# Reading an interface, mutation by mutation: a minibinder for a PIN domain nuclease

An arginine flanked by leucines gave this site on a bacterial PIN domain nuclease its character: positive charge right beside a hydrophobic surface. A 67-residue minibinder lay across the site on two helices. All structures and binding outcomes described here were predicted by computer rather than measured.

Target sequence: MIYLVDTNVLLRFVDRSHPLHSPIRVAIRKLRRDGHQLQVTSQNCVEFWNVFTRPIERNGFGLTPANADRLLRLIERLFPVLPDSPAVYQEWRRLVVTFNVSGVKVHDARLVAVMKVNNISRILTLNAADFMRYVSEGIVAIEPGTVDGESI

Starting binder: GKEEIERDFEEMLETIPELSDEMTDENFEELLDIFFAAITSKDEDEIYALIAKFARAAARVRAEIAQ

Predicted complex (target, then binder):
């Protein structure tokens, strides 16, 4: 089965100093061992780049663009990037109207739009609650800590 | 210089995915950790040492796979 990997999971996958690093590495290893595929969107890559090149004093990682490029190239090899599609914008427009989405929540709606266009139902995320409104759209949000206790 | 380091990082970027299906989880995590350390280091001498460490670990992993 294909799982979309949310940006917040990708960040901790790389960040050895974060307390959720180990549980996330374990969850990803288990999903792969069980035969699942893990993919990302261009939106995830853009958000990843933003955080890793942001200065440390502004809650970033302070990487140069050259080093962010090296890191993202590995991420892309480990988590293939789903294709962009013109259909995503129209699906996102439908979702934000249908679910009355406002503010920063529009970004999660865009991930759901990419999932719908690509027939992907599962997302690995640290914030599963943020996706609960999309259950009626067939979205199943999974937190890394639940992967080990659930045979998927 | 820059060209040597870029080539070394390109080799690392090729090696991890190439071996990922055949190496143990422990070996995969080791290679990833060395790569993440090298990419986040601000010390050129440390970067060269981590590249060498990666090369030694990758050689060991390849030998284990060939058994």
């Amino acid at each position: 089965m294909i799982y979309l990997v949310d940006t917040n999971v990708l960040l901790r996958f790389v960040d050895r100093s974060h307390p959720l690093h180990s549980p996330i590495r374990v969850a990803i290893r288990k999903l792969r061992r069980d035969g699942h595929q893990l993919q990302v969107t261009s939106q995830n890559c853009v958000e990843f780049w933003n955080v890793f090149t942001r200065p440390i004093e502004r809650n970033g990682f302070g990487l140069t663009p050259a080093n962010a490029d090296r890191l993202l190239r590995l991420i892309e090899r480990l988590f293939p990037v789903l294709p962009d599609s013109p259909a995503v914008y129209q699906e996102w427009r439908r979702l934000v109207v249908t679910f009355n989405v406002s503010g920063v929540k529009v970004h999660d709606a865009r991930l759901v739009a990419v999932m719908k266009v690509n027939n992907i139902s599962r997302i690995l995320t640290l914030n599963a609650a943020d996706f609960m409104r999309y259950v009626s759209e067939g979205i199943v949000a999974i937190e890394p800590g639940t992967v080990d206790g659930e045979s998927i | 210089g820059k060209e040597e380091i870029e080539r070394d990082f390109e080799e690392m970027l090729e090696t991890i995915p190439e071996l990922s299906d055949e190496m143990t989880d422990e070996n995969f995590e080791e290679l990833l950790d060395i790569f993440f350390a090298a990419i986040t280091s601000k010390d050129e001498d440390e970067i060269y040492a981590l590249i060498a460490k990666f090369a030694r670990a990758a050689a060991r992993v390849r030998a284990e796979i060939a058994q």

That arginine, target R77, faced the binder's first helix, along with R70 and R73. The second helix covered target F13, V14, L71, L74 and L78 and reached further arginines. Each mutant was made from and compared with the baseline, meaning the best design so far. All mutations were in the binder.

## 1. E to Q at position 10

Binder E10, in the first helix, formed a salt bridge with target R73. Relative to the baseline, E to Q made the predicted interaction neither stronger nor weaker. Q10 hydrogen-bonded to the same arginine, which may have compensated for the lost charge pairing. The baseline kept E10.

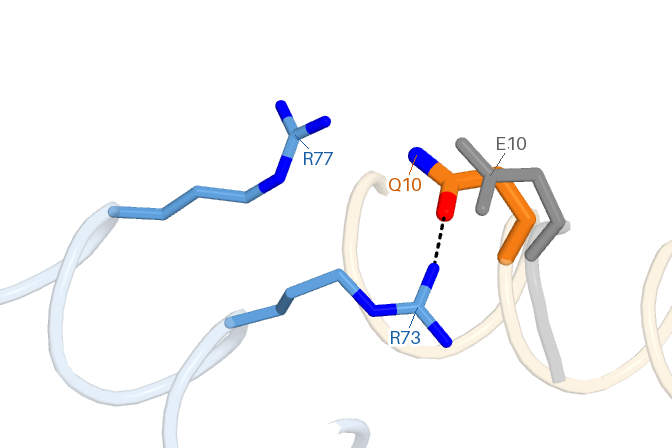
E to Q at position 10, with the old side chain in gray, the new one in orange, and target R73 and R77 in blue. Throughout, dashed lines are the polar contacts of just the one model drawn; the text goes by what most predictions agree on, which may be fewer bonds.

## 2. E to Q at position 29

In the second helix, binder E29 paired with the charges of target R25 and R29. Changing it to Q made modelled binding no different. Q29 rested against target H21 instead, suggesting that those salt bridges were replaceable. The mutation was set aside.

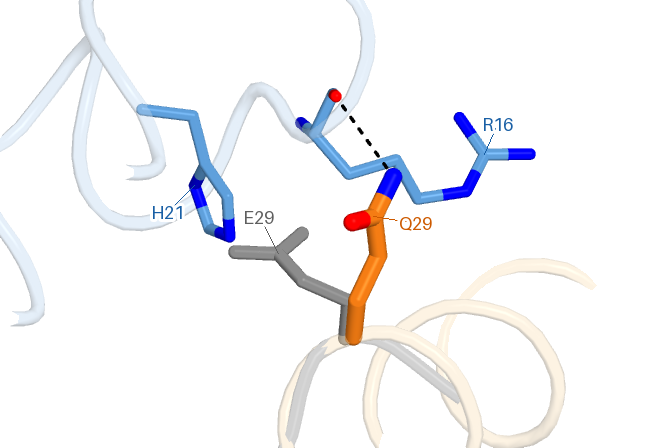
E to Q at position 29, with target R16 and H21 and the old binder overlaid on the new pose.

## 3. P to Q at position 17

Binder P17, in the first helix, leaned against target R77. Predicted affinity for the P to Q mutant went down. Q17 stayed against R77 and added a hydrogen bond, but binder F35 lost contact with target L71, and binder I39 with target N67. The new bond may not have offset these shifts, although the contacts gave no firm explanation. The baseline was unchanged.

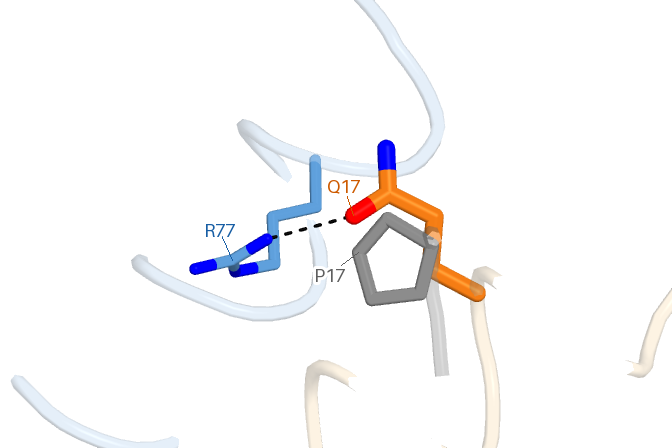
P to Q at position 17, beside target R77.

## 4. D to E at position 33

Binder D33, in the second helix, lay against target R16 and formed salt bridges with it and R25. When D was lengthened to E, predicted binding held. E33 preserved the interactions with R16 but let go of R25, so that bridge probably contributed little. D33 remained.

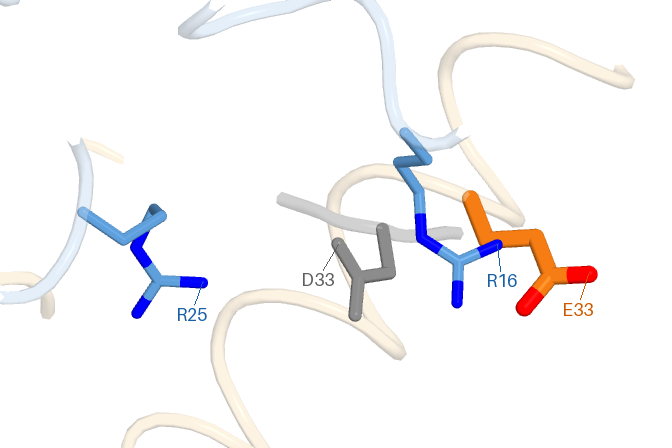
D to E at position 33, with target R16 and R25.

## 5. D to S at position 33

This mutant replaced the same aspartate, the partner of target R16 and R25, with a small, uncharged serine. The computed verdict was neutral for binding. S33 still touched R16 and hydrogen-bonded to it, suggesting that a polar contact sufficed here. Serine was not adopted.

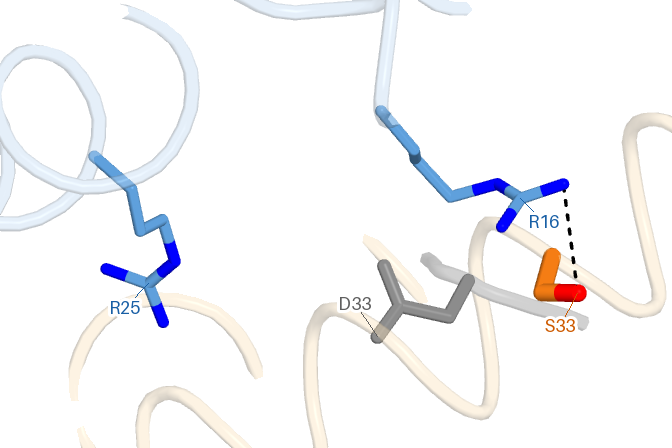
D to S at position 33, with target R16 and R25.

## 6. G to S at position 1

Binder G1, in the loop at the start of the chain, had no lasting contact with the target. Compared with the baseline, G to S left the modelled interaction about as strong. S1 found no partner either, presumably because it lay too far away, and G1 stayed.

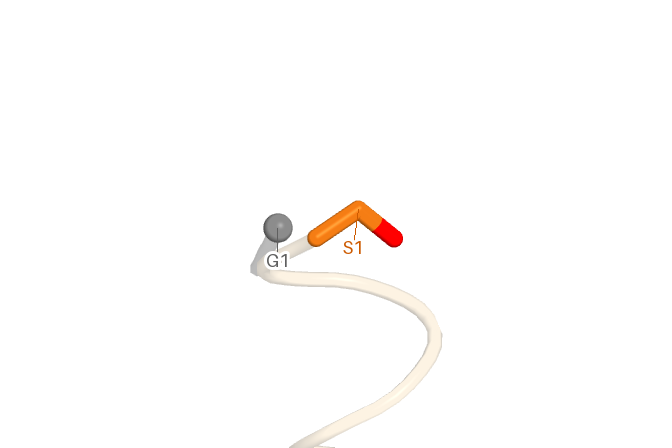
G to S at position 1, with no target residue near enough to show.

## 7. K to A at position 42

Binder K42, in a loop after the second helix, only grazed target I56. Trimming it to A made no appreciable difference to predicted binding. A42 had no stable contact, while binder E29 settled against target R25. The lysine seemed too peripheral to matter, and the baseline stood.

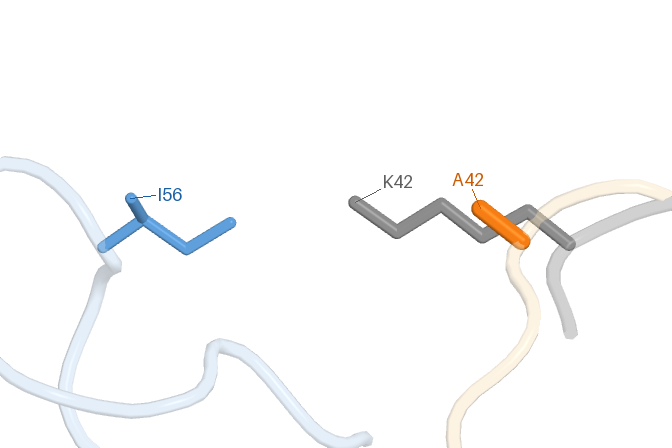
K to A at position 42, near target I56.

## 8. E to K at position 14

Binder E14, in the first helix, formed a salt bridge with target R77. Predicted affinity for the charge-reversed E to K mutant stayed about the same. K14 merely brushed R77. The bridge was probably worth little, and a flexible lysine can turn away from a like charge. E14 was retained.

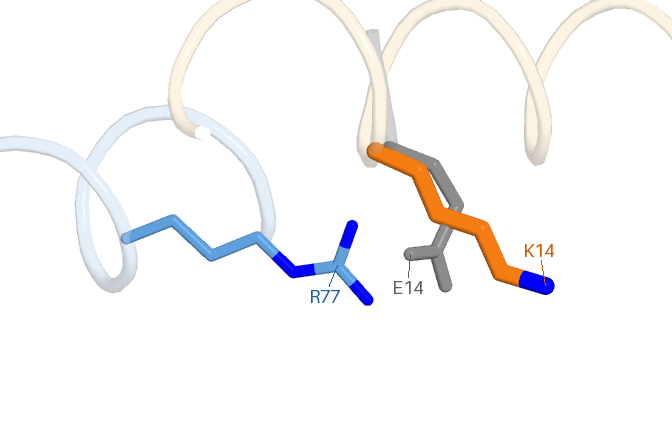
E to K at position 14, beside target R77.

## 9. I to W at position 39

Binder I39, in the second helix, nestled against target N67 and R70, with a backbone hydrogen bond to N67. When I became W, predicted binding worsened greatly. The binder took a different pose, with W39 against target R32 and L78 and a backbone hydrogen bond to R32. The bulky indole ring probably did not fit the original space. The mutant was discarded.

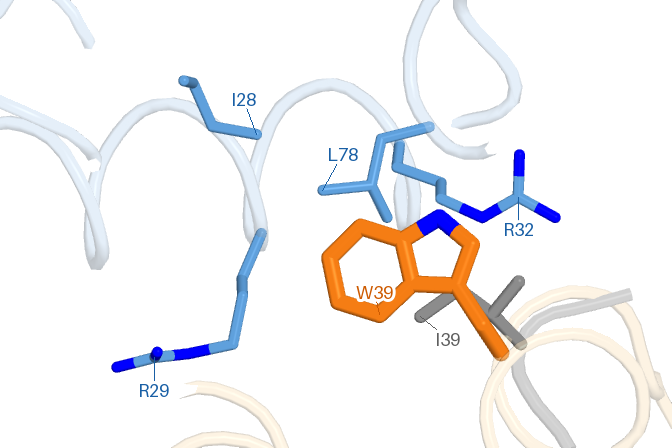
I to W at position 39, with target I28, R29, R32 and L78 and the old binder overlaid on the new pose.

## 10. P to E at position 17

This mutant put glutamate in place of the proline that rested on target R77. The computed verdict was stabilizing for binding. E17 kept that contact and added a salt bridge to R77. Among other shifts, binder E10 gained a salt bridge with target R70, and binder F9 moved from R70 to target N67.

Because the similarly sized glutamine had fared worse, negative charge was a likelier cause than the removal of proline. This mutant became the baseline.

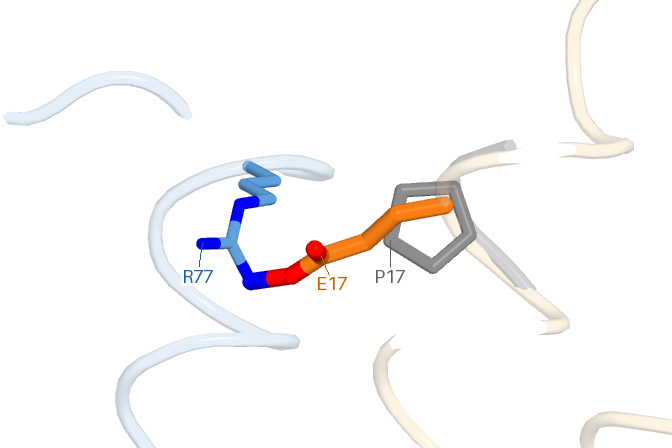
P to E at position 17, with target R77 and the old binder overlaid on the new pose.

## 11. D to Y at position 25

Binder D25, in the second helix, had paired with target R29 and R33 in the starting design but had no consistent partner in the current baseline. Relative to that baseline, D to Y made the predicted interaction far stronger.

Y25 lay against target R29, R32 and L78, and binder F28 gained contact with target L74, although binder F36 and I39 lost some packing. A longer, uncharged side chain probably reached a surface that aspartate could not use. Y25 was carried forward with E17.

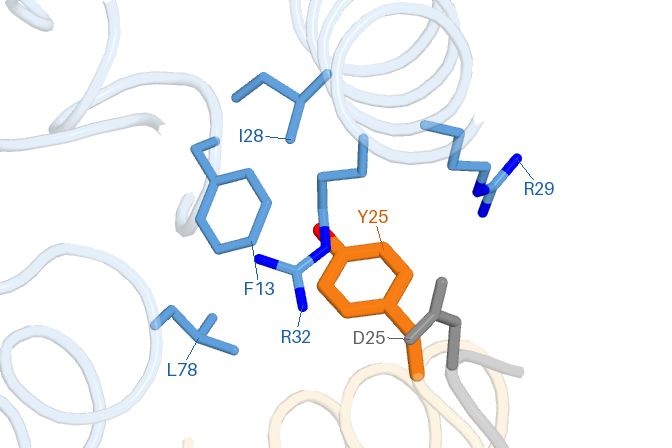
D to Y at position 25, with target F13, I28, R29, R32 and L78 and the old binder overlaid on the new pose.

## 12. L to V at position 13

Binder L13, in the first helix, sat among target R70, R73 and L74. Changing L to V made modelled binding stronger. V13 touched the same residues, so the contacts did not explain the gain; perhaps the smaller side chain fitted more comfortably. V13 joined the baseline.

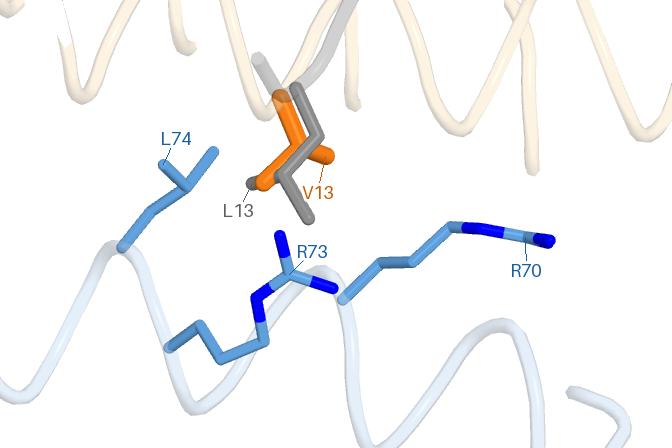
L to V at position 13, with target R70, R73 and L74.

## 13. F to L at position 9

Binder F9, a helical turn earlier, pressed against target N67 and R70. Predicted affinity for the F to L mutant was essentially unchanged. L9 kept only R70, while binder F35 regained target L71. A nonaromatic hydrophobic side chain seemed adequate, but F9 stayed in the baseline.

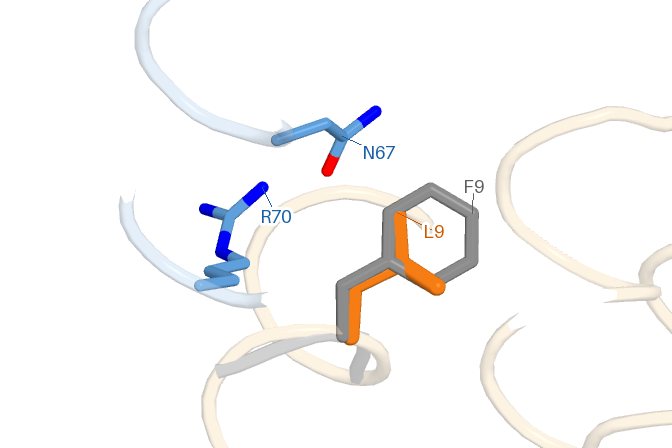
F to L at position 9, with target N67 and R70.

## 14. F to V at position 36

Binder F36, in the second helix, occupied a hydrophobic patch formed by target V14, F52, F61 and L71. When F was reduced to V, computed binding held. V36 touched only V14, and the contacts did not reveal why so much packing could be spared. F36 was retained.

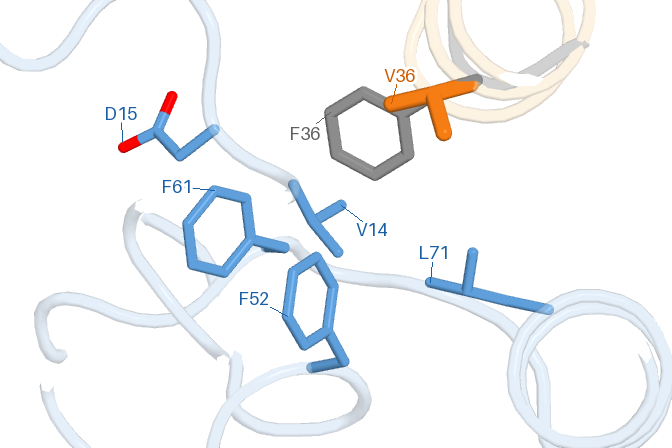
F to V at position 36, with target V14, D15, F52, F61 and L71.

## 15. Y to Q at position 25

Here glutamine replaced the tyrosine lying across target R29, R32 and L78. The predicted effect on binding was neutral. Q25 exchanged that packing for a hydrogen bond to R32. The advantage over aspartate therefore seemed to come from reach or loss of charge, with no need for an aromatic ring. The baseline kept Y25.

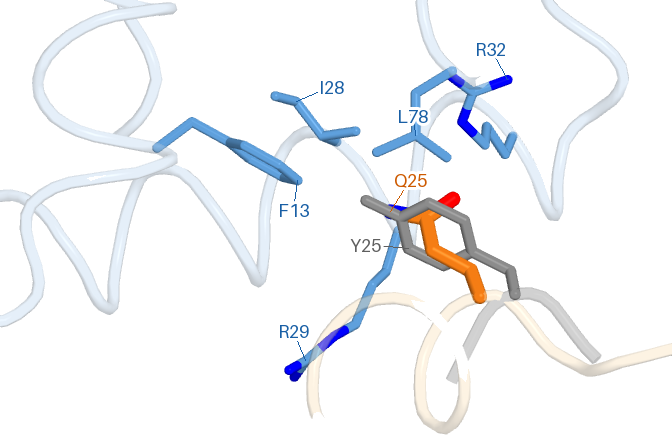
Y to Q at position 25, with target F13, I28, R29, R32 and L78.

## 16. E to V at position 29

Binder E29 now lay along target R25 and formed salt bridges with target R25 and R29. Against the baseline, E to V left the predicted interaction neither stronger nor weaker. V29 touched target F13 and R25, while binder Y25 left target L78 for F13 and hydrogen-bonded to the backbone of target R25. As with glutamine here, other contacts may have substituted for the charge. The mutation was not kept.

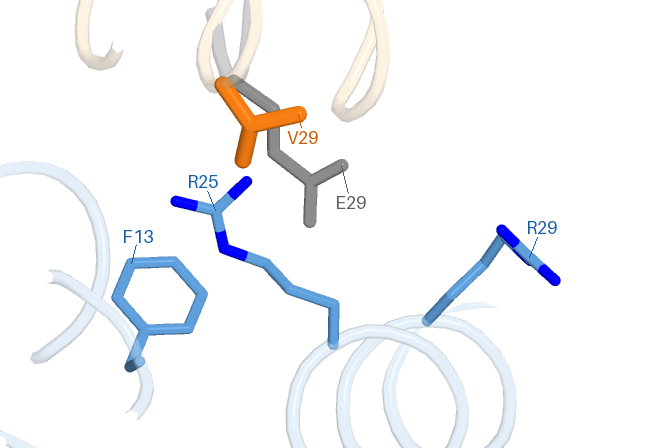
E to V at position 29, with target F13, R25 and R29.

## The best design

The best design was mutant 12, which combined L to V at position 13, P to E at position 17 and D to Y at position 25. It was predicted to bind far better than the starting binder, and its interface was modelled with confidence.

Final binder: GKEEIERDFEEMVETIEELSDEMTYENFEELLDIFFAAITSKDEDEIYALIAKFARAAARVRAEIAQ

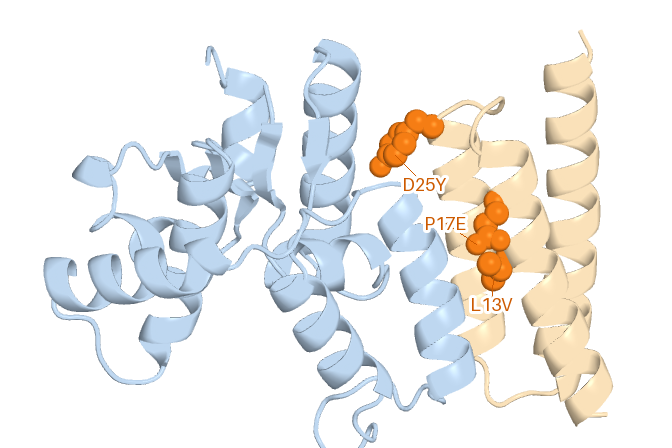
The whole final complex, with the target in pale blue, the binder in pale orange and the side chains that differ from the start as orange spheres.

## What this target wants from a binder

The predictions favored a hydrophobic face bordered by acidic and polar side chains. Binder V13, I16, F28, L32 and F35 gathered around target L74, while binder E6, E10 and E17 paired with target R70 or R73. In the final model, E17 still lay against target R77, but its salt bridge was to R73.

The clearest predicted preferences were for a compact hydrophobic residue at binder position 13, a negative charge at 17, and an uncharged side chain at 25 long enough to reach target R32, whether tyrosine or glutamine. Taken singly, the charges at binder positions 10, 14, 29 and 33 were dispensable, and positions 9 and 36 tolerated smaller hydrophobic residues. The predictions argued against glutamine at 17, aspartate at 25, and a side chain as bulky as tryptophan at 39, where isoleucine was much preferred.